# Side-chain swaps in a nanobody against a YNCE-like beta-propeller protein

The target is a YNCE-like beta-propeller domain-containing protein from Pseudomonadota.

Target sequence: MQVGFSPNGAEVYVSLRDENKLAVIDTKSRKVTSRIAVGAGPIQVHATPDKRLVLVANQGTEAVPGDTVSVIDAASRTVVKTIRTGPEAHGIAVDDQGRLAFVTNVHADSLSVVDLWTLDVLATVPVGDGPNGVTYSR

Starting nanobody, numbered sequentially: QVQLQESGGGLVQAGGSLRLSCKASGITVSDYLMTWYRQAPGKERELVALITELGRTYTVDSVKGRFTISRDNVQNTVYLEMNNLKPEDTAVYYCNARNRQSGPQYWGQGTQVTVSS

Computed backbone of the complex, before any changes:
Amino acid sequence: MQVGFSPNGAEVYVSLRDENKLAVIDTKSRKVTSRIAVGAGPIQVHATPDKRLVLVANQGTEAVPGDTVSVIDAASRTVVKTIRTGPEAHGIAVDDQGRLAFVTNVHADSLSVVDLWTLDVLATVPVGDGPNGVTYSR
Amino acid sequence: QVQLQESGGGLVQAGGSLRLSCKASGITVSDYLMTWYRQAPGKERELVALITELGRTYTVDSVKGRFTISRDNVQNTVYLEMNNLKPEDTAVYYCNARNRQSGPQYWGQGTQVTVSS
Repeated sequence: MQVGFSPNGAEVYVSLRDENKLAVIDTKSRKVTSRIAVGAGPIQVHATPDKRLVLVANQGTEAVPGDTVSVIDAASRTVVKTIRTGPEAHGIAVDDQGRLAFVTNVHADSLSVVDLWTLDVLATVPVGDGPNGVTYSR
Repeated sequence: QVQLQESGGGLVQAGGSLRLSCKASGITVSDYLMTWYRQAPGKERELVALITELGRTYTVDSVKGRFTISRDNVQNTVYLEMNNLKPEDTAVYYCNARNRQSGPQYWGQGTQVTVSS
């Protein structure tokens, strides 16, 4: 189970790994306001800084590793795209400008660079032993 | 019409340095996600580095610490400074511009970089 926060702190997003869903929780009422079907074995969740999108890495299971990221429109609470990145999609980082997302594909030792405006994968690149994060300059 | 013109490639010995330039016309480089890709013979095109509209830069691990992307908005040019070059950096290097909104991508013609051992 992983948690993400909306940029203004009004909502918490919780990956429900065994249900293949993302729960949306209103922080004031502490009530689940939505359960959104995503891919198999969701793990990391990340809201974009512009409040438009929530990204969920669908890690899958050991028997069937997942290879997608679900892209959720935060306002409508619907999945607007499922992006194929690579085997065992796991970590998500989003740049401070909300222009790019970086998704680790642990089984492939690779990183997918996603354009958050077009929702295209710009490249999937090899990384060192097990990608755990993204290095960038400010 | 939009044109991206790469220059600065050539033959260099291992350990050497080159600076590639991508001069743009028909677009303003600071309005685009600007990217350097490379393609070695028989291989797929791969990402090298990019610079976002607001100036954030990213480089892939294989060239981290050796290559630096930058932008000169007055000259409307994007650069790739390549240091400590290795034979595996041999490739045609391409400049690419992607609009923040929908629209066509633009590609340069490429510039050859050859690193001898």

All structures and binding outcomes here come from computed models of the complex, not from measurement.

## 1. E53D

The CDR2 swap E53D is predicted to bind far more weakly than the starting design, which remains the parent. Binder Glu53 lies against target Arg99 and forms a salt bridge with it. Aspartate keeps the charge but is one methylene shorter, and the candidate has no reliable binding pose, suggesting that reach matters.

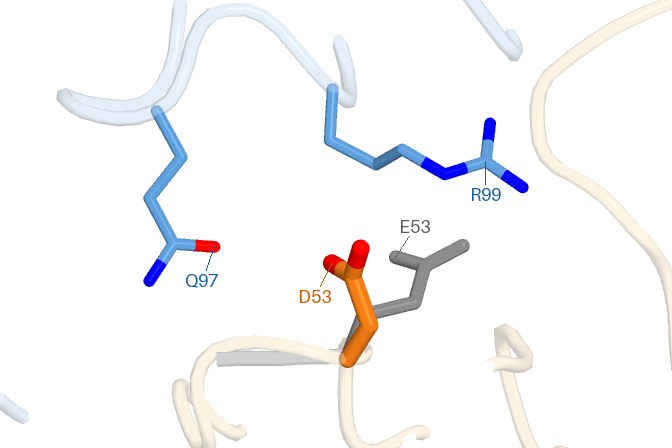
E53D overlaid on the parent's pose, with the old side chain in gray, the new one in orange and target Gln97 and Arg99 in blue. Each close-up shows one of several predicted models, with close polar atoms joined by dashes; some don't hold up in repeat predictions, and the text doesn't count them.

## 2. Y58V and R98Y

Pairing Y58V in CDR2 with R98Y in CDR3 is computed to be strongly unfavorable. In the parent, Tyr58 rests on target Phe102, while Arg98 forms salt bridges with target Asp115 and Asp120, hydrogen-bonds to Thr118 and touches Leu122. The candidate cannot be placed confidently; losing either the ring or the charge could be responsible.

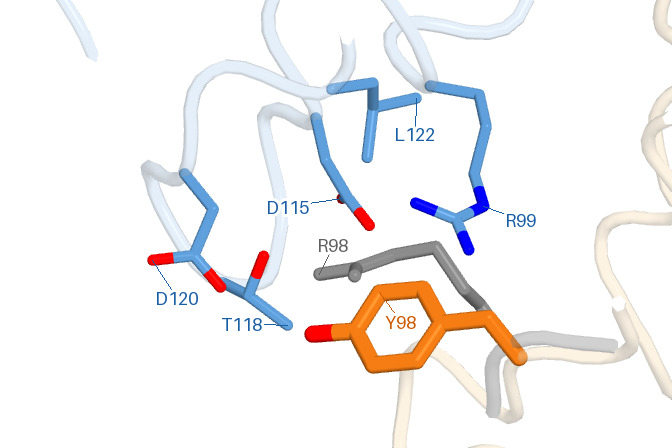
R98Y overlaid on the parent's pose beside target Arg99, Asp115, Thr118, Asp120 and Leu122.

## 3. L33W and R98K

With L33W in CDR1 and R98K in CDR3, the candidate comes out far behind in the prediction. Binder Leu33 ordinarily sits against target Arg99, but no dependable pose remains. Tryptophan may be too bulky, or lysine, though positive, may not reproduce arginine's spread of polar contacts.

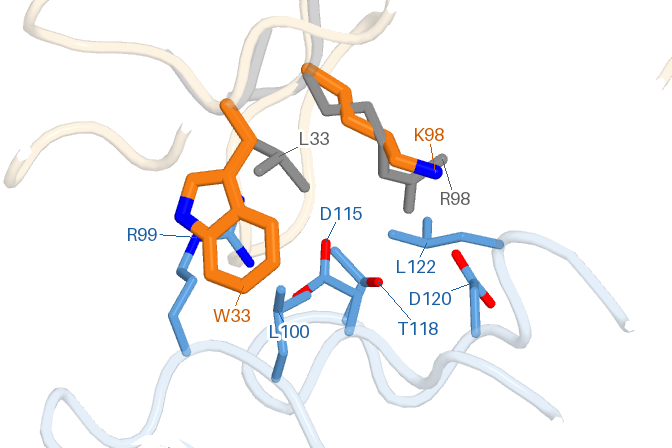
L33W and R98K on the parent's pose, with target Arg99, Leu100, Asp115, Thr118, Asp120 and Leu122.

## 4. T52S

T52S in CDR2 gives a poorer predicted binder. Serine keeps the hydrogen bond to target Gln97 but loses threonine's packing against target Arg99. The methyl group therefore appears useful in this parent.

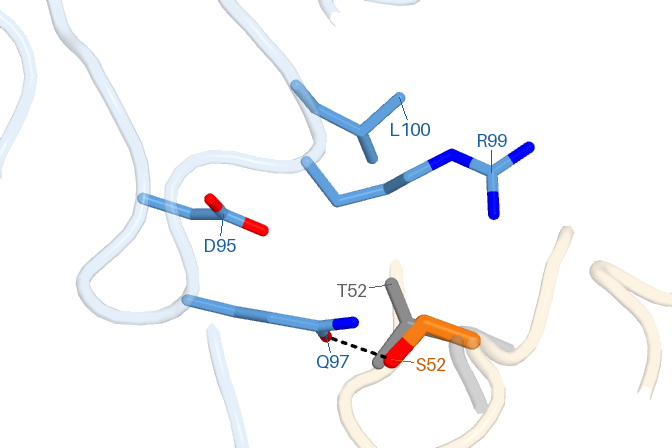
T52S near target Asp95, Gln97, Arg99 and Leu100.

## 5. R56T and T57I

The candidate carrying R56T and T57I in CDR2 is predicted to bind more tightly and becomes the parent. Binder Arg56 pairs with target Asp96 but also presses against the like-charged Arg138. Its replacement, Thr56, hydrogen-bonds to target Asp95 and rests on Tyr136. Binder Ile57 gives up a side-chain hydrogen bond to target Ser137 while keeping the bond between their backbones.

Elsewhere, binder Tyr58 gains contact with target Leu111, and binder Lys64 stops packing against target Thr135. Relief of charge repulsion plausibly contributes, although neither swap is tested alone.

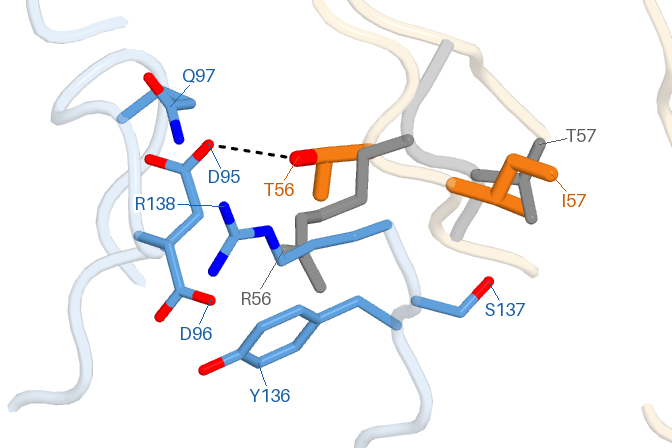
R56T and T57I with target Asp95, Asp96, Gln97, Tyr136, Ser137 and Arg138.

## 6. N99H

N99H in CDR3 leaves predicted binding about the same and is not retained. Asparagine and histidine both merely graze target Arg99 and Thr118, so the ring seems to add little.

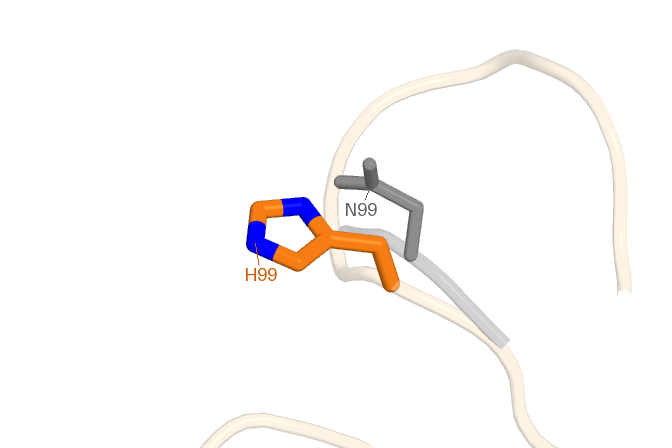
N99H, with no target residue close enough to draw.

## 7. E53F and I57W

Together, the CDR2 swaps E53F and I57W make a much poorer predicted binder. Phenylalanine cannot supply the parent's salt bridge to target Arg99, and a large indole could disturb the backbone pairing with target Ser137. Without a credible pose for the candidate, both explanations are tentative.

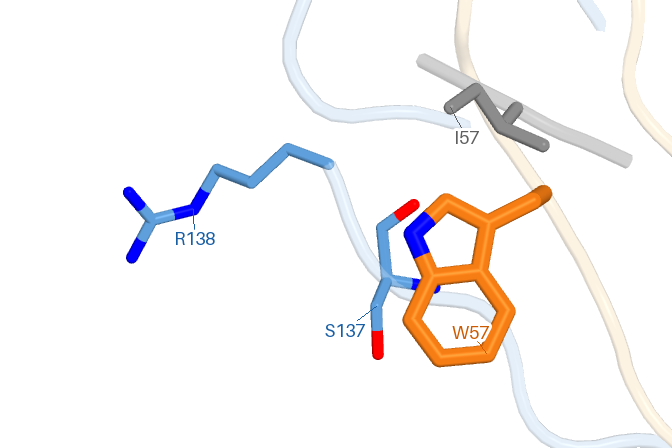
I57W beside target Ser137 and Arg138.

## 8. Y58H

The CDR2 candidate Y58H is predicted to bind far worse. Binder Tyr58 spans target Phe102, Leu111, Val113 and Val134, whereas histidine retains only Phe102. A new hydrogen bond from binder Tyr37 to the backbone of target Leu122 does not compensate. This hydrophobic patch apparently suits the larger, less polar ring.

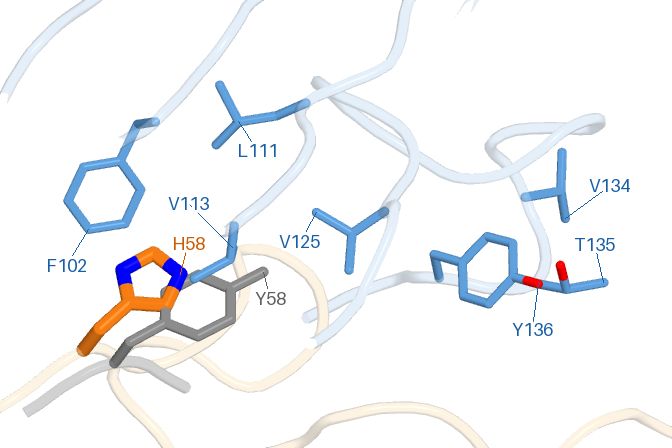
Y58H among target Phe102, Leu111, Val113, Val125, Val134, Thr135 and Tyr136.

## 9. R98P and R100H

Combining R98P and R100H in CDR3 is computed to be highly unfavorable. The parent's Arg98 engages target Asp115 and Asp120, and its Arg100 lies on target Trp117; the candidate finds no convincing pose. Proline removes the salt bridges and constrains the backbone, a plausible cause that cannot be separated from the histidine swap.

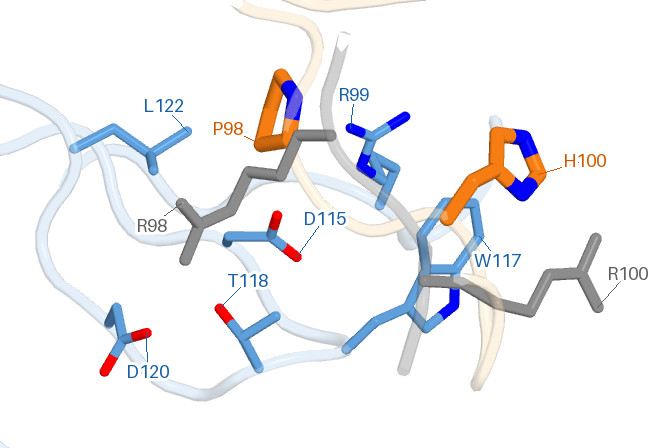
R98P and R100H on the parent's pose, with target Arg99, Asp115, Trp117, Thr118, Asp120 and Leu122.

## 10. R100Q

R100Q in CDR3 comes out ahead in the prediction and is carried forward. Arginine's packing against target Trp117 gives way to a glancing glutamine contact with target Thr118, and binder Tyr58 loses contact with target Val134. These losses do not explain the gain, though removing a positive charge near target Arg99 might help.

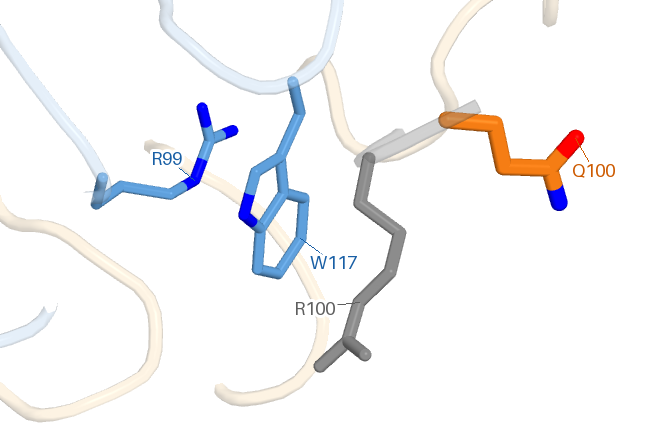
R100Q near target Arg99 and Trp117.

## 11. Y32F

Y32F in CDR1 is computed to be roughly neutral, and the parent stands. Neither ring touches the target consistently, which may be why the hydroxyl is dispensable.

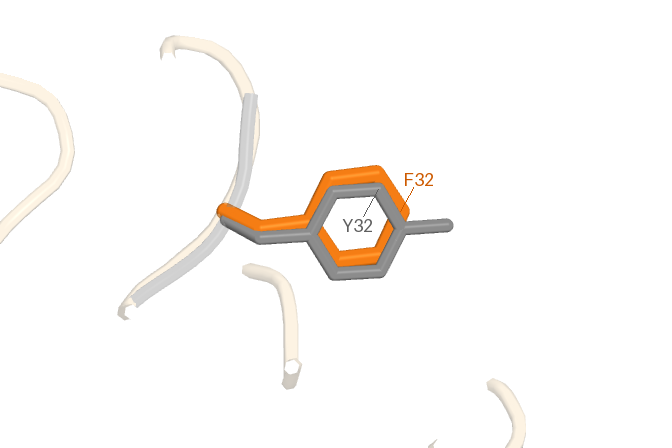
Y32F, with no target residue within drawing distance.

## 12. T52K and Y58T

With T52K and Y58T in CDR2, the candidate is predicted to bind much more weakly. The parent's Thr52 fits against target Arg99 and Leu100, and its Tyr58 covers target Phe102, Leu111 and Val113. No trustworthy pose survives the swaps. Lysine may repel the target arginine, while threonine may be too small for the hydrophobic patch.

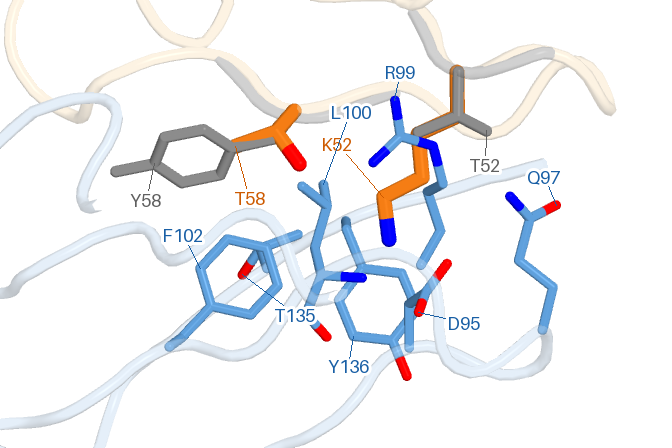
T52K and Y58T on the parent's pose, with target Asp95, Gln97, Arg99, Leu100, Phe102, Thr135 and Tyr136.

## 13. T52S

On the current parent, T52S comes out about level in the prediction and is not kept. Threonine packs against target Arg99 and Leu100, whereas serine only brushes Arg99. Binder Leu50 also loses target Leu100, but binder Thr56 gains a hydrogen bond to target Asp95, a contact that comes and goes between models. That bond may offset the packing loss that seems costly in candidate 4.

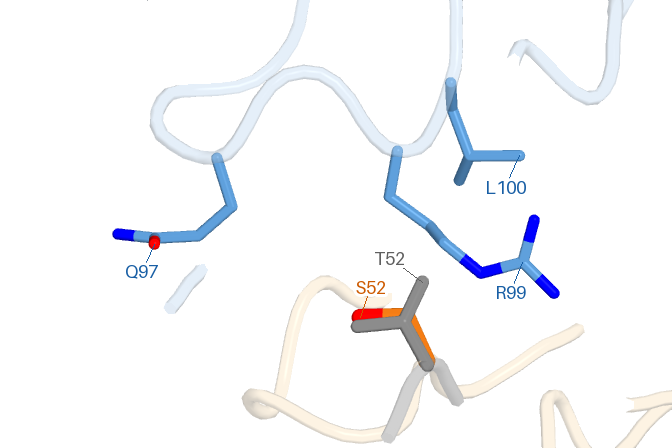
T52S beside target Gln97, Arg99 and Leu100.

## 14. L54G

L54G in CDR2 yields a better predicted binder, which becomes the parent. Leucine leans on target Gln97, which glycine scarcely reaches, but binder Thr56 now both hydrogen-bonds to and packs against target Asp95. Glycine's small size or backbone freedom may let the loop settle more closely.

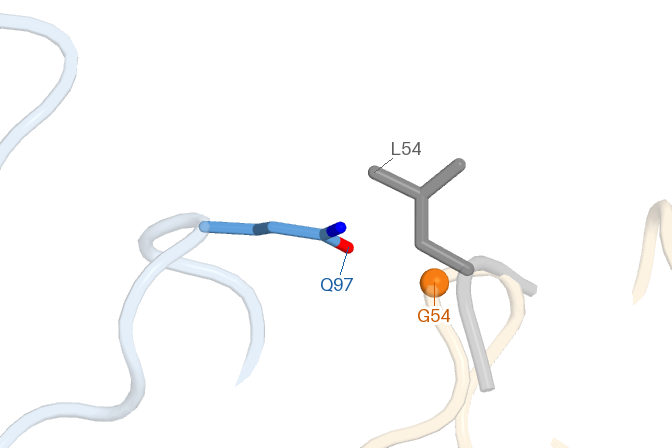
L54G next to target Gln97.

## 15. N99G

Predicted binding is essentially unchanged by N99G in CDR3, so the parent stays. Asparagine's faint contacts with target Arg99, Trp117 and Thr118 are replaced by a hydrogen bond from the glycine backbone to target Arg99. Added loop flexibility might cancel the bond's benefit.

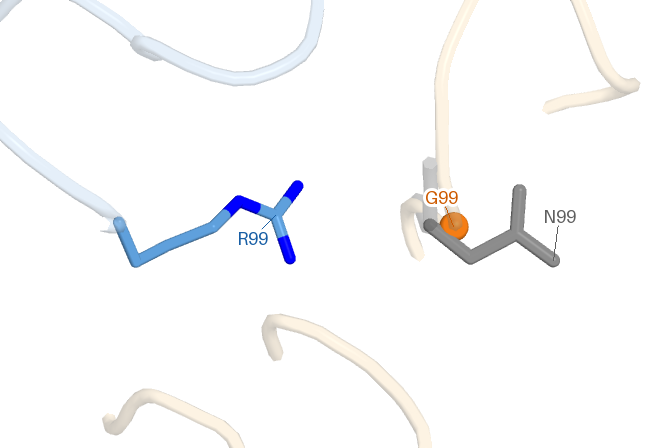
N99G next to target Arg99.

## 16. N99G and Q100R

The CDR3 pair N99G and Q100R is predicted to bind about as well as the parent and is not adopted. The glycine backbone again bonds to target Arg99. In this parent Gln100 rests on target Trp117; arginine only skims that ring, and binder Glu53 also loses its packing there. The contacts do not explain why arginine is tolerated here, so the advantage of glutamine in candidate 10 may depend on context.

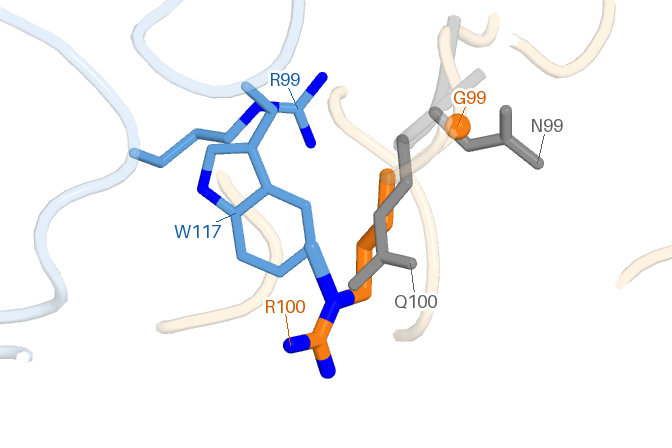
N99G and Q100R with target Arg99 and Trp117.

## Final design and target preferences

The best design is candidate 14, which carries L54G, R56T, T57I and R100Q. It is predicted to bind far better than the start, with moderate confidence in the modelled interface.

Final sequence: QVQLQESGGGLVQAGGSLRLSCKASGITVSDYLMTWYRQAPGKERELVALITEGGTIYTVDSVKGRFTISRDNVQNTVYLEMNNLKPEDTAVYYCNARNQQSGPQYWGQGTQVTVSS

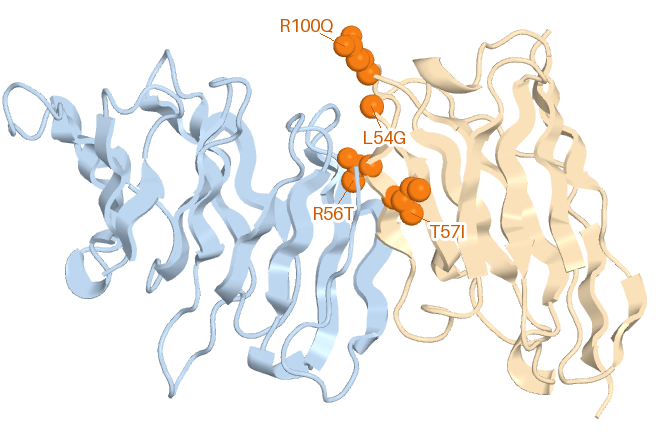
The final complex, with the target in pale blue, the binder in pale orange and side chains that differ from the start as orange spheres.

The predictions favor a large aromatic at binder position 58, where tyrosine covers Phe102, Leu111 and Val113 on the target's strands, and glutamate at 53 to reach target Arg99. They also favor binder Arg98 opposite target Asp115 and Asp120, although that evidence comes only from paired swaps.

Around these anchors, the preferred CDR2 has glycine at 54, a small neutral hydrogen-bonding residue at 56 facing target Asp95, and a backbone at 57 paired with target Ser137. Binder Leu33, Leu47, Leu50, Thr52 and Gln100 add packing, and binder Lys64 hydrogen-bonds to target Thr135. The swaps tried at binder positions 32 and 99 matter little.

The predictions argue against shortening the acid at binder position 53 or shrinking the ring at 58. Less directly, they discourage replacing binder Arg98, placing tryptophan at 33 or 57, and putting positive charge at 52 or 56, beside the target's arginines.